The target is an endonuclease/exonuclease/phosphatase domain-containing protein from Juglandaceae, possibly just one domain of it.

Target sequence: MKPKILSWNVRGLNEINKRLCIKNLLREWRADVVCLQETKLKLVTRKLVRSVWHCPYVDWIYLASNGASGGILVMWDKRVMEKMEEFVGEFSVVVSFKMAEDNFMWAFAGIYGPNADNIRKLLWEEIAGIWSWWDLPWCIGGDFNITRFPSERSRNSQLSPAMTEFSDCIFDLNLVDLPLVGGPFTWSNNQTYSRLDRFLISPDWECHYPEVSQKRLPHLCSDHFPILLDGGGIQGGRHSFKFENMWLKSEAFVNKVRHWWSSYQFHGTPPLLFSQVN

Starting minibinder sequence: MKKVLAEFLRVLREAGPEPRFKSIHASPGALSYYIVFEVGDRRGEVWIRTDYSEEEIRRAIESA

The two are predicted to dock like this:
Amino acid sequence: MKPKILSWNVRGLNEINKRLCIKNLLREWRADVVCLQETKLKLVTRKLVRSVWHCPYVDWIYLASNGASGGILVMWDKRVMEKMEEFVGEFSVVVSFKMAEDNFMWAFAGIYGPNADNIRKLLWEEIAGIWSWWDLPWCIGGDFNITRFPSERSRNSQLSPAMTEFSDCIFDLNLVDLPLVGGPFTWSNNQTYSRLDRFLISPDWECHYPEVSQKRLPHLCSDHFPILLDGGGIQGGRHSFKFENMWLKSEAFVNKVRHWWSSYQFHGTPPLLFSQVN
Amino acid sequence: MKKVLAEFLRVLREAGPEPRFKSIHASPGALSYYIVFEVGDRRGEVWIRTDYSEEEIRRAIESA
């Protein structure tokens, strides 16, 4: 079993129509682990989780928002993996998993990084502390709120100490920063673009899932693009054709959802398409 | 903050056989951590403030 892990800064989950939009998208993308950031949720109940992800076997942990900002929600399918241990920090939600099929043990860290550079040093210290405790393969993903390189910003970018610190963290923890398929940026305000969201994996995680790939999914109902880490990603030979067809189907559906979302924001009534979807 | 959590993990490894966490949860602002741990047959729950000394951490683990 090769996991699919989704990361998405959703810019709030308090609105029911946004939760419905995300629920429909998650059904198409079929992730095994879903990490949402900037949830703005003080309390996460099973009812709320089920309104975001249609999975009767869902389990979850979360970091509550502090006031009107923040929050991290990590959800997974209990049939695919079992939670062993958990850590809920200031900037992260971390879960160690045991895979049901092969008993492979690994850790997932979901990140929502701070904007301020000096506070971000505390994020790196948090990750390093947990890393030193669990001698496990790692997958780290989320919204780091920082780029690594000037080329990961659309304009007026210089290498900053904060960017260097991010790369130093990646090097010190021996993490692999995979290419992003589908575009170089994960955030946009329609004038500027940045690569704020990524997955980082340990070499032994990559050794267990050697076909792993990272791709950007369609931009919808948030200023961030979702990103997908696919443990069975791009395979040799005809895999480009197979994954291209899967993306084409998802893109067509997402275009219908985008049209509905635009119509709702303007008129306040969901289109018939969403009312017919189970 | 992080220093106290790293210190806690170090002390826990010394506290008994088969040390492990069940959960660690930071308070708002990360001024303290609520920790559920196990060592051998013993399970403990403790709040650890970020300004705890090694002695305070050791005492908290022993009394939990």

All structures and binding effects described here are computed predictions, and none has been measured.

What does V4T, in a loop near the binder's N-terminus, do in round one? The predicted effect is positive, and this becomes the working design. Neither valine nor the similarly sized, more polar threonine holds a lasting contact with the target here. Binder F21 adds a contact with target W134, but the link to the swap is unclear.

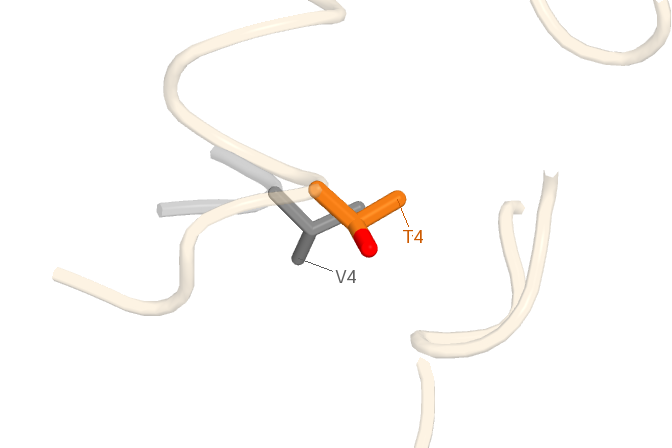
V4T, with no target residue near enough to draw; close-ups show old side chains in gray, new ones in orange and target residues in blue. These views use one predicted model apiece and draw its polar contacts as dashes; the text goes by what most predictions agree on, which may be fewer bonds.

How does the binder's first helix take L5H/R13Y? The modelled interaction gets much weaker, with no reliable placement of the binder. In the working design, L5 rests against target F87, while R13 lies along target W133 and hydrogen-bonds to the backbone of S132. Histidine is more polar than leucine, and tyrosine lacks arginine's flexibility, so either could be responsible.

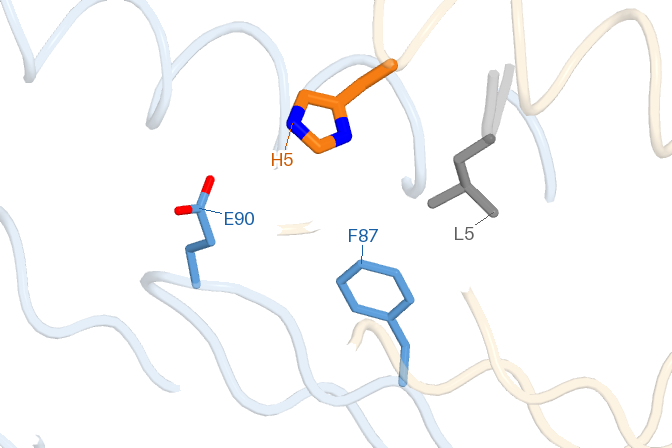
L5H overlaid on the earlier pose, with target F87 and E90.

What about L12P/R13H in the same helix? The pair is predicted to be very harmful, leaving the binding mode uncertain. Both original residues touch target W133. Proline tends to break helices, and histidine may be too short for arginine's hydrogen bond, but their effects cannot be separated.

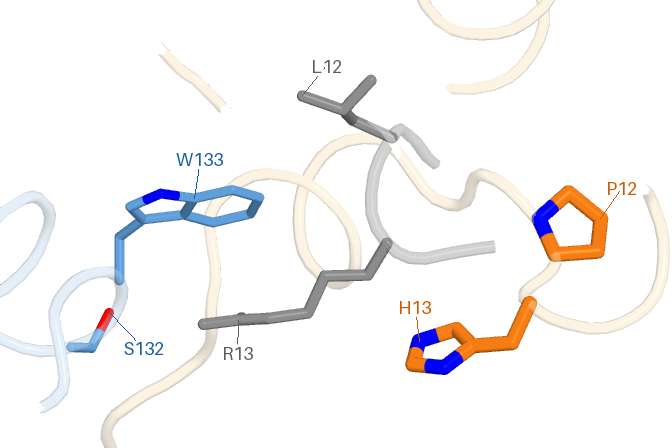
L12P/R13H overlaid on the earlier pose, with target S132 and W133.

How does L9W/R13M fare? The predicted effect is strongly negative, and no dependable complex emerges. Binder L9 also leans on target W133, where a second tryptophan may not fit. Methionine keeps much of arginine's length but loses its charge and hydrogen-bond donors. Either swap could matter.

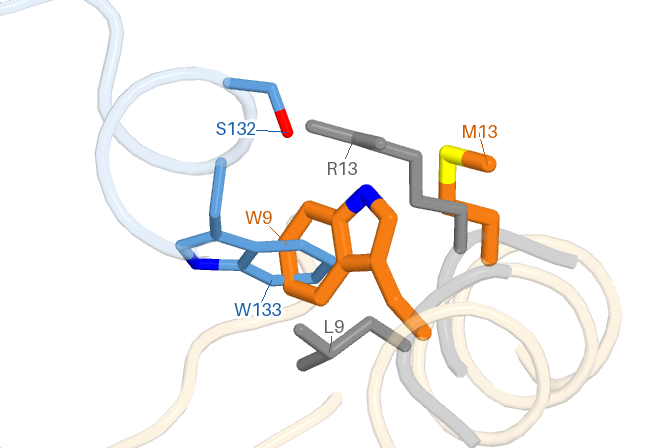
L9W/R13M overlaid on the earlier pose, with target S132 and W133.

What happens with F21R, on the binder's first strand? The modelled interaction becomes far weaker, and the binder has no clear position. F21 sits against target W133 and W134. Arginine removes a ring and brings a charge into these hydrophobic surroundings, which probably explains the loss.

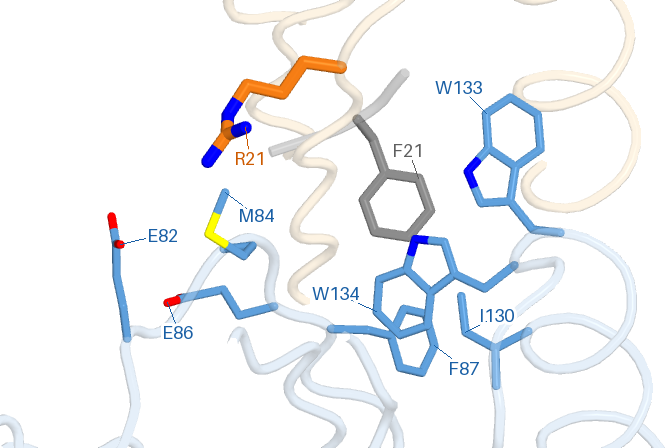
F21R overlaid on the earlier pose, with target residues including F87, I130, W133 and W134.

And F21I at the same position? This swap is also predicted to be very harmful. Isoleucine still reaches target W133 but misses W134. Binder M1 loses its contacts with target E125 and G129, and binder K22 its hydrogen bond to the target's M84 backbone. Hydrophobicity alone seems insufficient, so the ring's size and flatness may count.

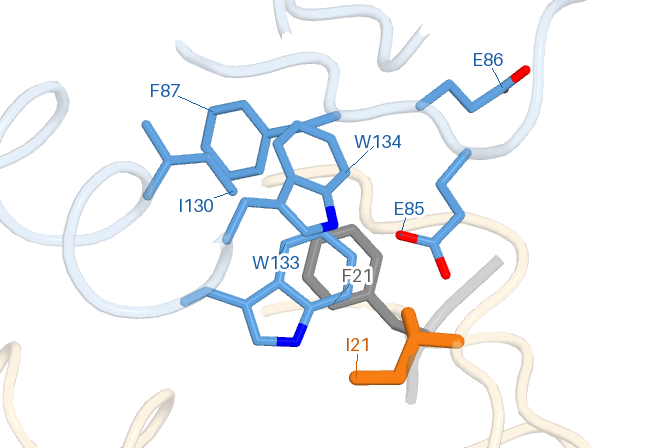
F21I, with target residues including F87, I130, W133 and W134.

What follows from L9M, back in the first helix? The modelled interaction gets weaker. Methionine does not maintain leucine's contact with target W133, and binder L5 and R13 stop resting against F87 and W133, respectively. Binder M1 trades a backbone bond to target E125 for contacts with F87 and E126, and binder S23 gains a hydrogen bond to target E86. Leucine's compact, branched shape probably seats the helix better.

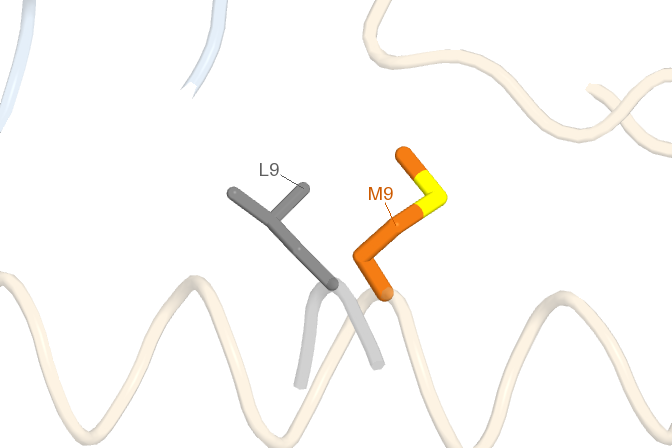
L9M, with the old binder overlaid on the new pose and no target residue near enough to draw.

How does the first strand respond to K22F/A26V? The predicted effect is sharply negative, with no trustworthy bound arrangement. Binder K22 and A26 pair through their backbones with target E86 and V88, joining strand to strand. Phenylalanine cannot supply lysine's additional hydrogen bond to the target's M84 backbone, and valine may crowd target G89, which alanine touches. Neither explanation is tested alone.

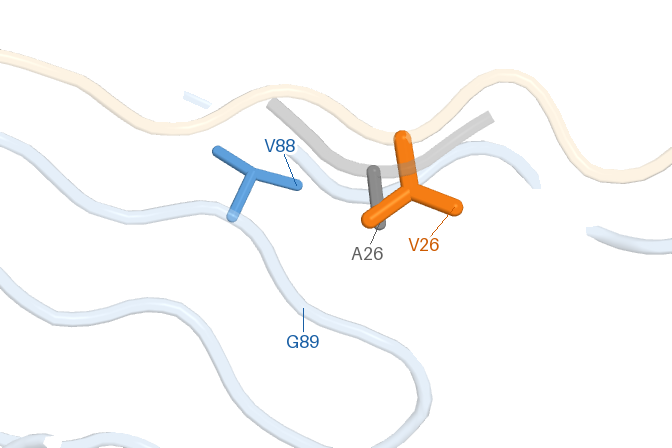
A26V overlaid on the earlier pose, with target V88 and G89.

What comes of F21Y/R59E, in the first strand and second helix? The pair is predicted to be helpful and joins the working design. Tyrosine keeps a ring against target W133, though the W134 contact goes, and position 59 has no persistent target contact before or after. The binder repositions: its L5 gains target E126 and G129, and its S23 hydrogen-bonds to E86, while M1 lets go of E125 and G129, and K22 of M84. Closer seating of the helix may help, but neither swap can take sole credit.

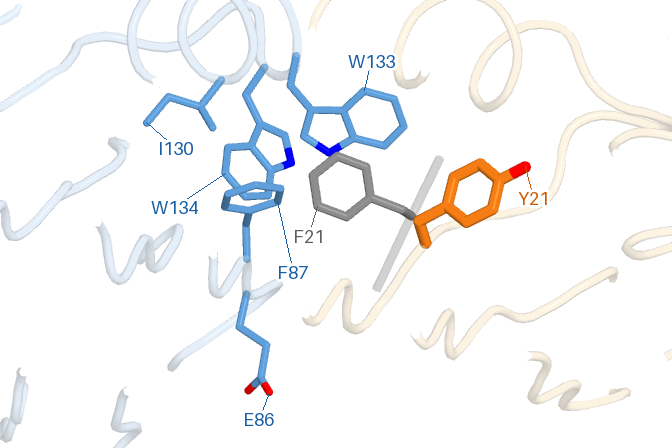
F21Y, with target E86, F87, I130, W133 and W134.

What does A6K do in the first helix? The modelled interaction gets much weaker, and the binder cannot be placed with confidence. A6 only grazes target G129. Glycine lets a neighboring helix come close, so there may be no room for a long, charged lysine.

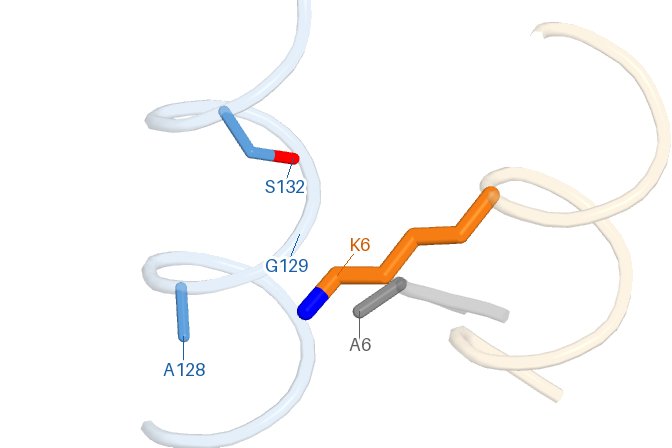
A6K overlaid on the earlier pose, with target A128, G129 and S132.

What is the outcome of A6K/R10K? Again the predicted effect is strongly negative, with the complex unresolved. Binder R10 has no regular partner on the target. Since A6K alone does comparable damage, plausibly by crowding target G129, this round says little about R10K.

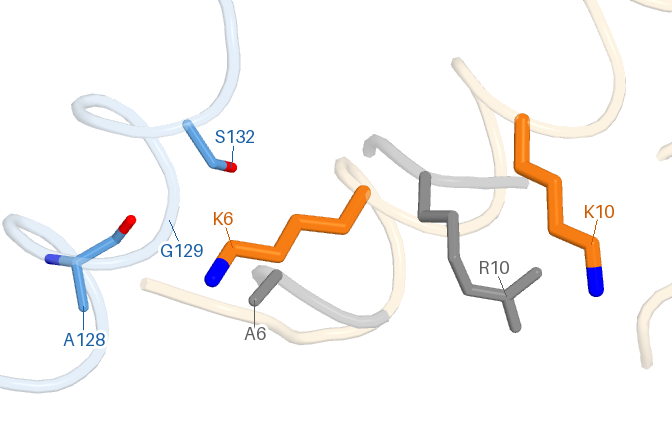
A6K/R10K overlaid on the earlier pose, with target A128, G129 and S132.

What if the swaps are R10K/Y21F? They are predicted to be very harmful. Position 10 still makes no lasting contact, and phenylalanine still touches target W133. The binder moves, however: its L5 leaves target E126 and G129 and its S23 loses the bond to E86, while its M1 picks up I130. This undoes the contacts gained with F21Y/R59E and suggests that tyrosine supports them, though R10K could contribute.

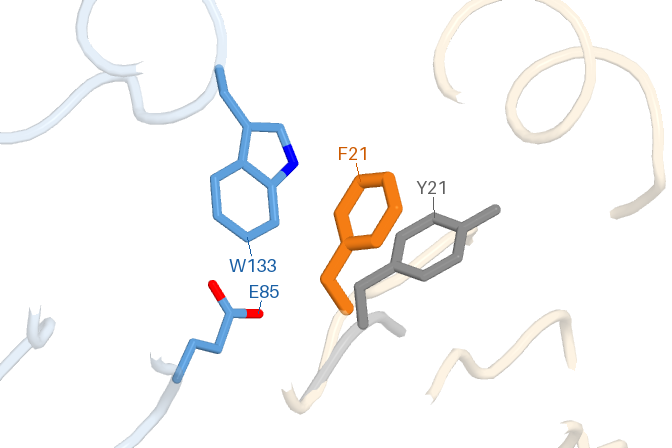
Y21F, with target E85 and W133.

How do K3R/R20K, in the N-terminal loop and first strand, turn out? The modelled interaction gets stronger, and both swaps enter the working design. Each preserves a positive charge, and neither position engages the target consistently before or after. The contacts do not explain the gain.

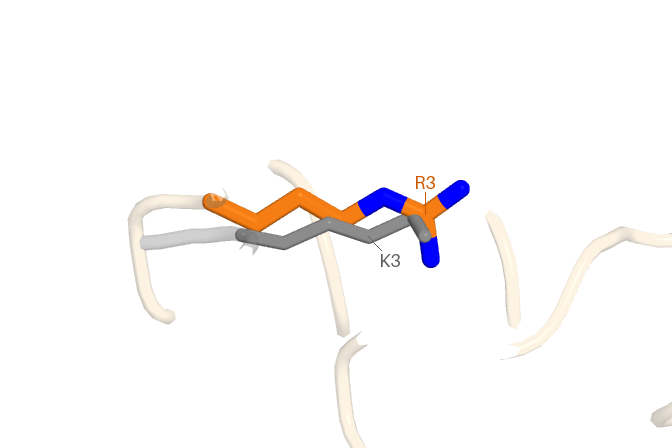
K3R, with no target residue near enough to draw.

What results from A6K/P19A? The predicted effect is heavily negative, and no credible pose is found. Binder A6 now brushes target G129 and S132, while P19 sits in a loop without a stable target contact. Crowding by lysine would again be enough, so the role of P19A stays unknown.

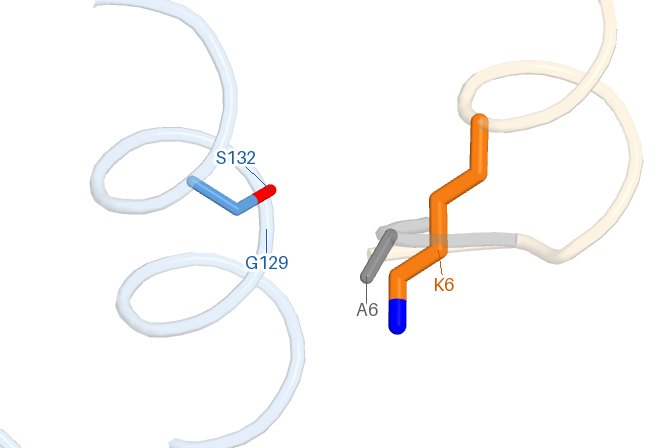
A6K overlaid on the earlier pose, with target G129 and S132.

What about S23H, midway along the first strand? It is predicted to be very harmful, leaving the binder's position in doubt. Serine nestles against target E86 and hydrogen-bonds to it. Histidine can also donate a hydrogen bond, but its bulkier ring probably cannot match that close geometry.

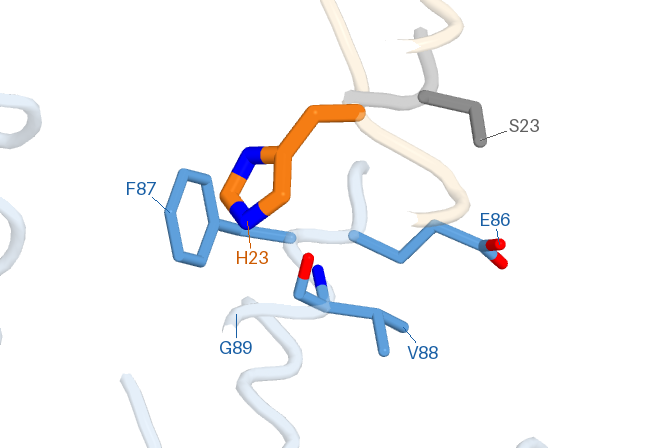
S23H overlaid on the earlier pose, with target E86, F87, V88 and G89.

How does that strand take Y21L/H25S? The modelled interaction becomes far weaker. Leucine touches target F87 as well as W133, but serine gives up histidine's hydrogen bond to target E86 and its contact with V88, only skimming E90. As the binder shifts, its K22 unpairs from E86 and its L5 leaves F87 and G129. Binder R3 gains a salt bridge to target D172 and touches A128, and binder T4 bonds to target E125. These additions apparently cannot offset the disruption, which either swap could cause.

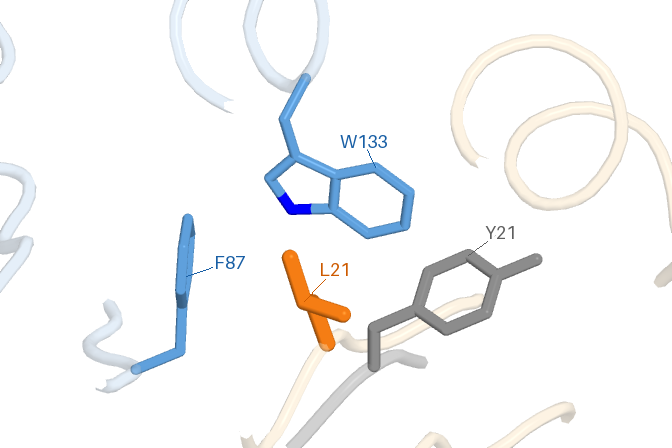
Y21L, with the old binder overlaid on the new pose, and target F87 and W133.

What does T4Q/I24F do? The predicted effect is strongly negative, with no well-defined complex. In the working design, T4 touches target E125, while I24 pairs its backbone with target E86 and V88 and sets its side chain against F87 and W133. Phenylalanine may overfill that space, although the longer glutamine could also interfere.

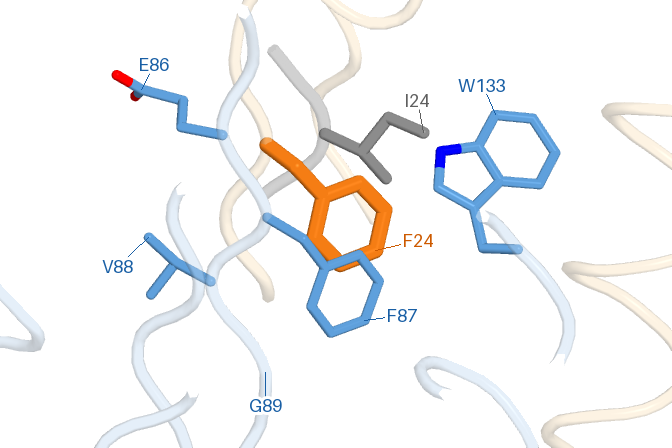
I24F overlaid on the earlier pose, with target E86, F87, V88, G89 and W133.

The best design overall carries K3R/V4T/R20K/F21Y/R59E. Its modelled interaction is much stronger than the starting design's, and its interface is predicted with confidence.

Final sequence: MKRTLAEFLRVLREAGPEPKYKSIHASPGALSYYIVFEVGDRRGEVWIRTDYSEEEIREAIESA

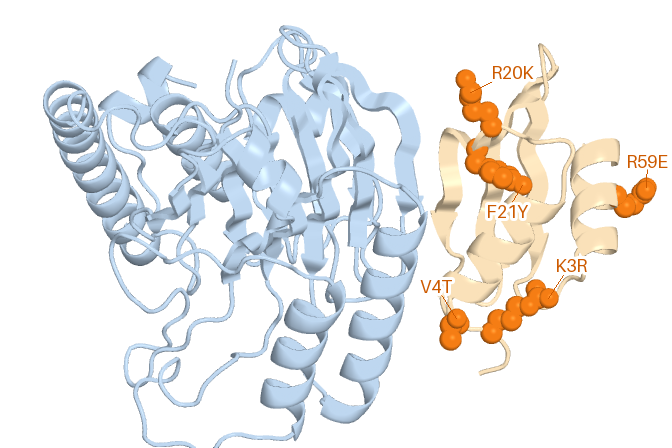
The final complex, with the target pale blue, the binder pale orange and side chains that differ from the start as orange spheres.

For this target, the predictions favor a binder strand paired with target E86 and V88 through the backbones of K22, I24 and A26. Along it, they favor a small serine at 23 and histidine at 25, both hydrogen-bonding to E86. Binder G29 and A30 extend the interface to target E90.

They also favor hydrophobic cover for target F87 and W133. Binder L5, I24 and Y33 meet F87, while L9, L12, Y21, I24 and the long side chain of R13 surround W133, with R13 also bonding to its backbone. Position 21 does best with an aromatic ring, position 9 with leucine, and position 6 with a small alanine facing target G129. Threonine suits position 4, beside target E125.

The clearest things to avoid, each tested alone, are lysine at 6, methionine at 9, arginine or isoleucine at 21 and histidine at 23. Changes at 5, 12, 13, 22 and 24 to 26 are disfavored only in pairs, so their individual costs remain uncertain. The predicted gains come from keeping the central side chains nearly intact and varying positions outside that core.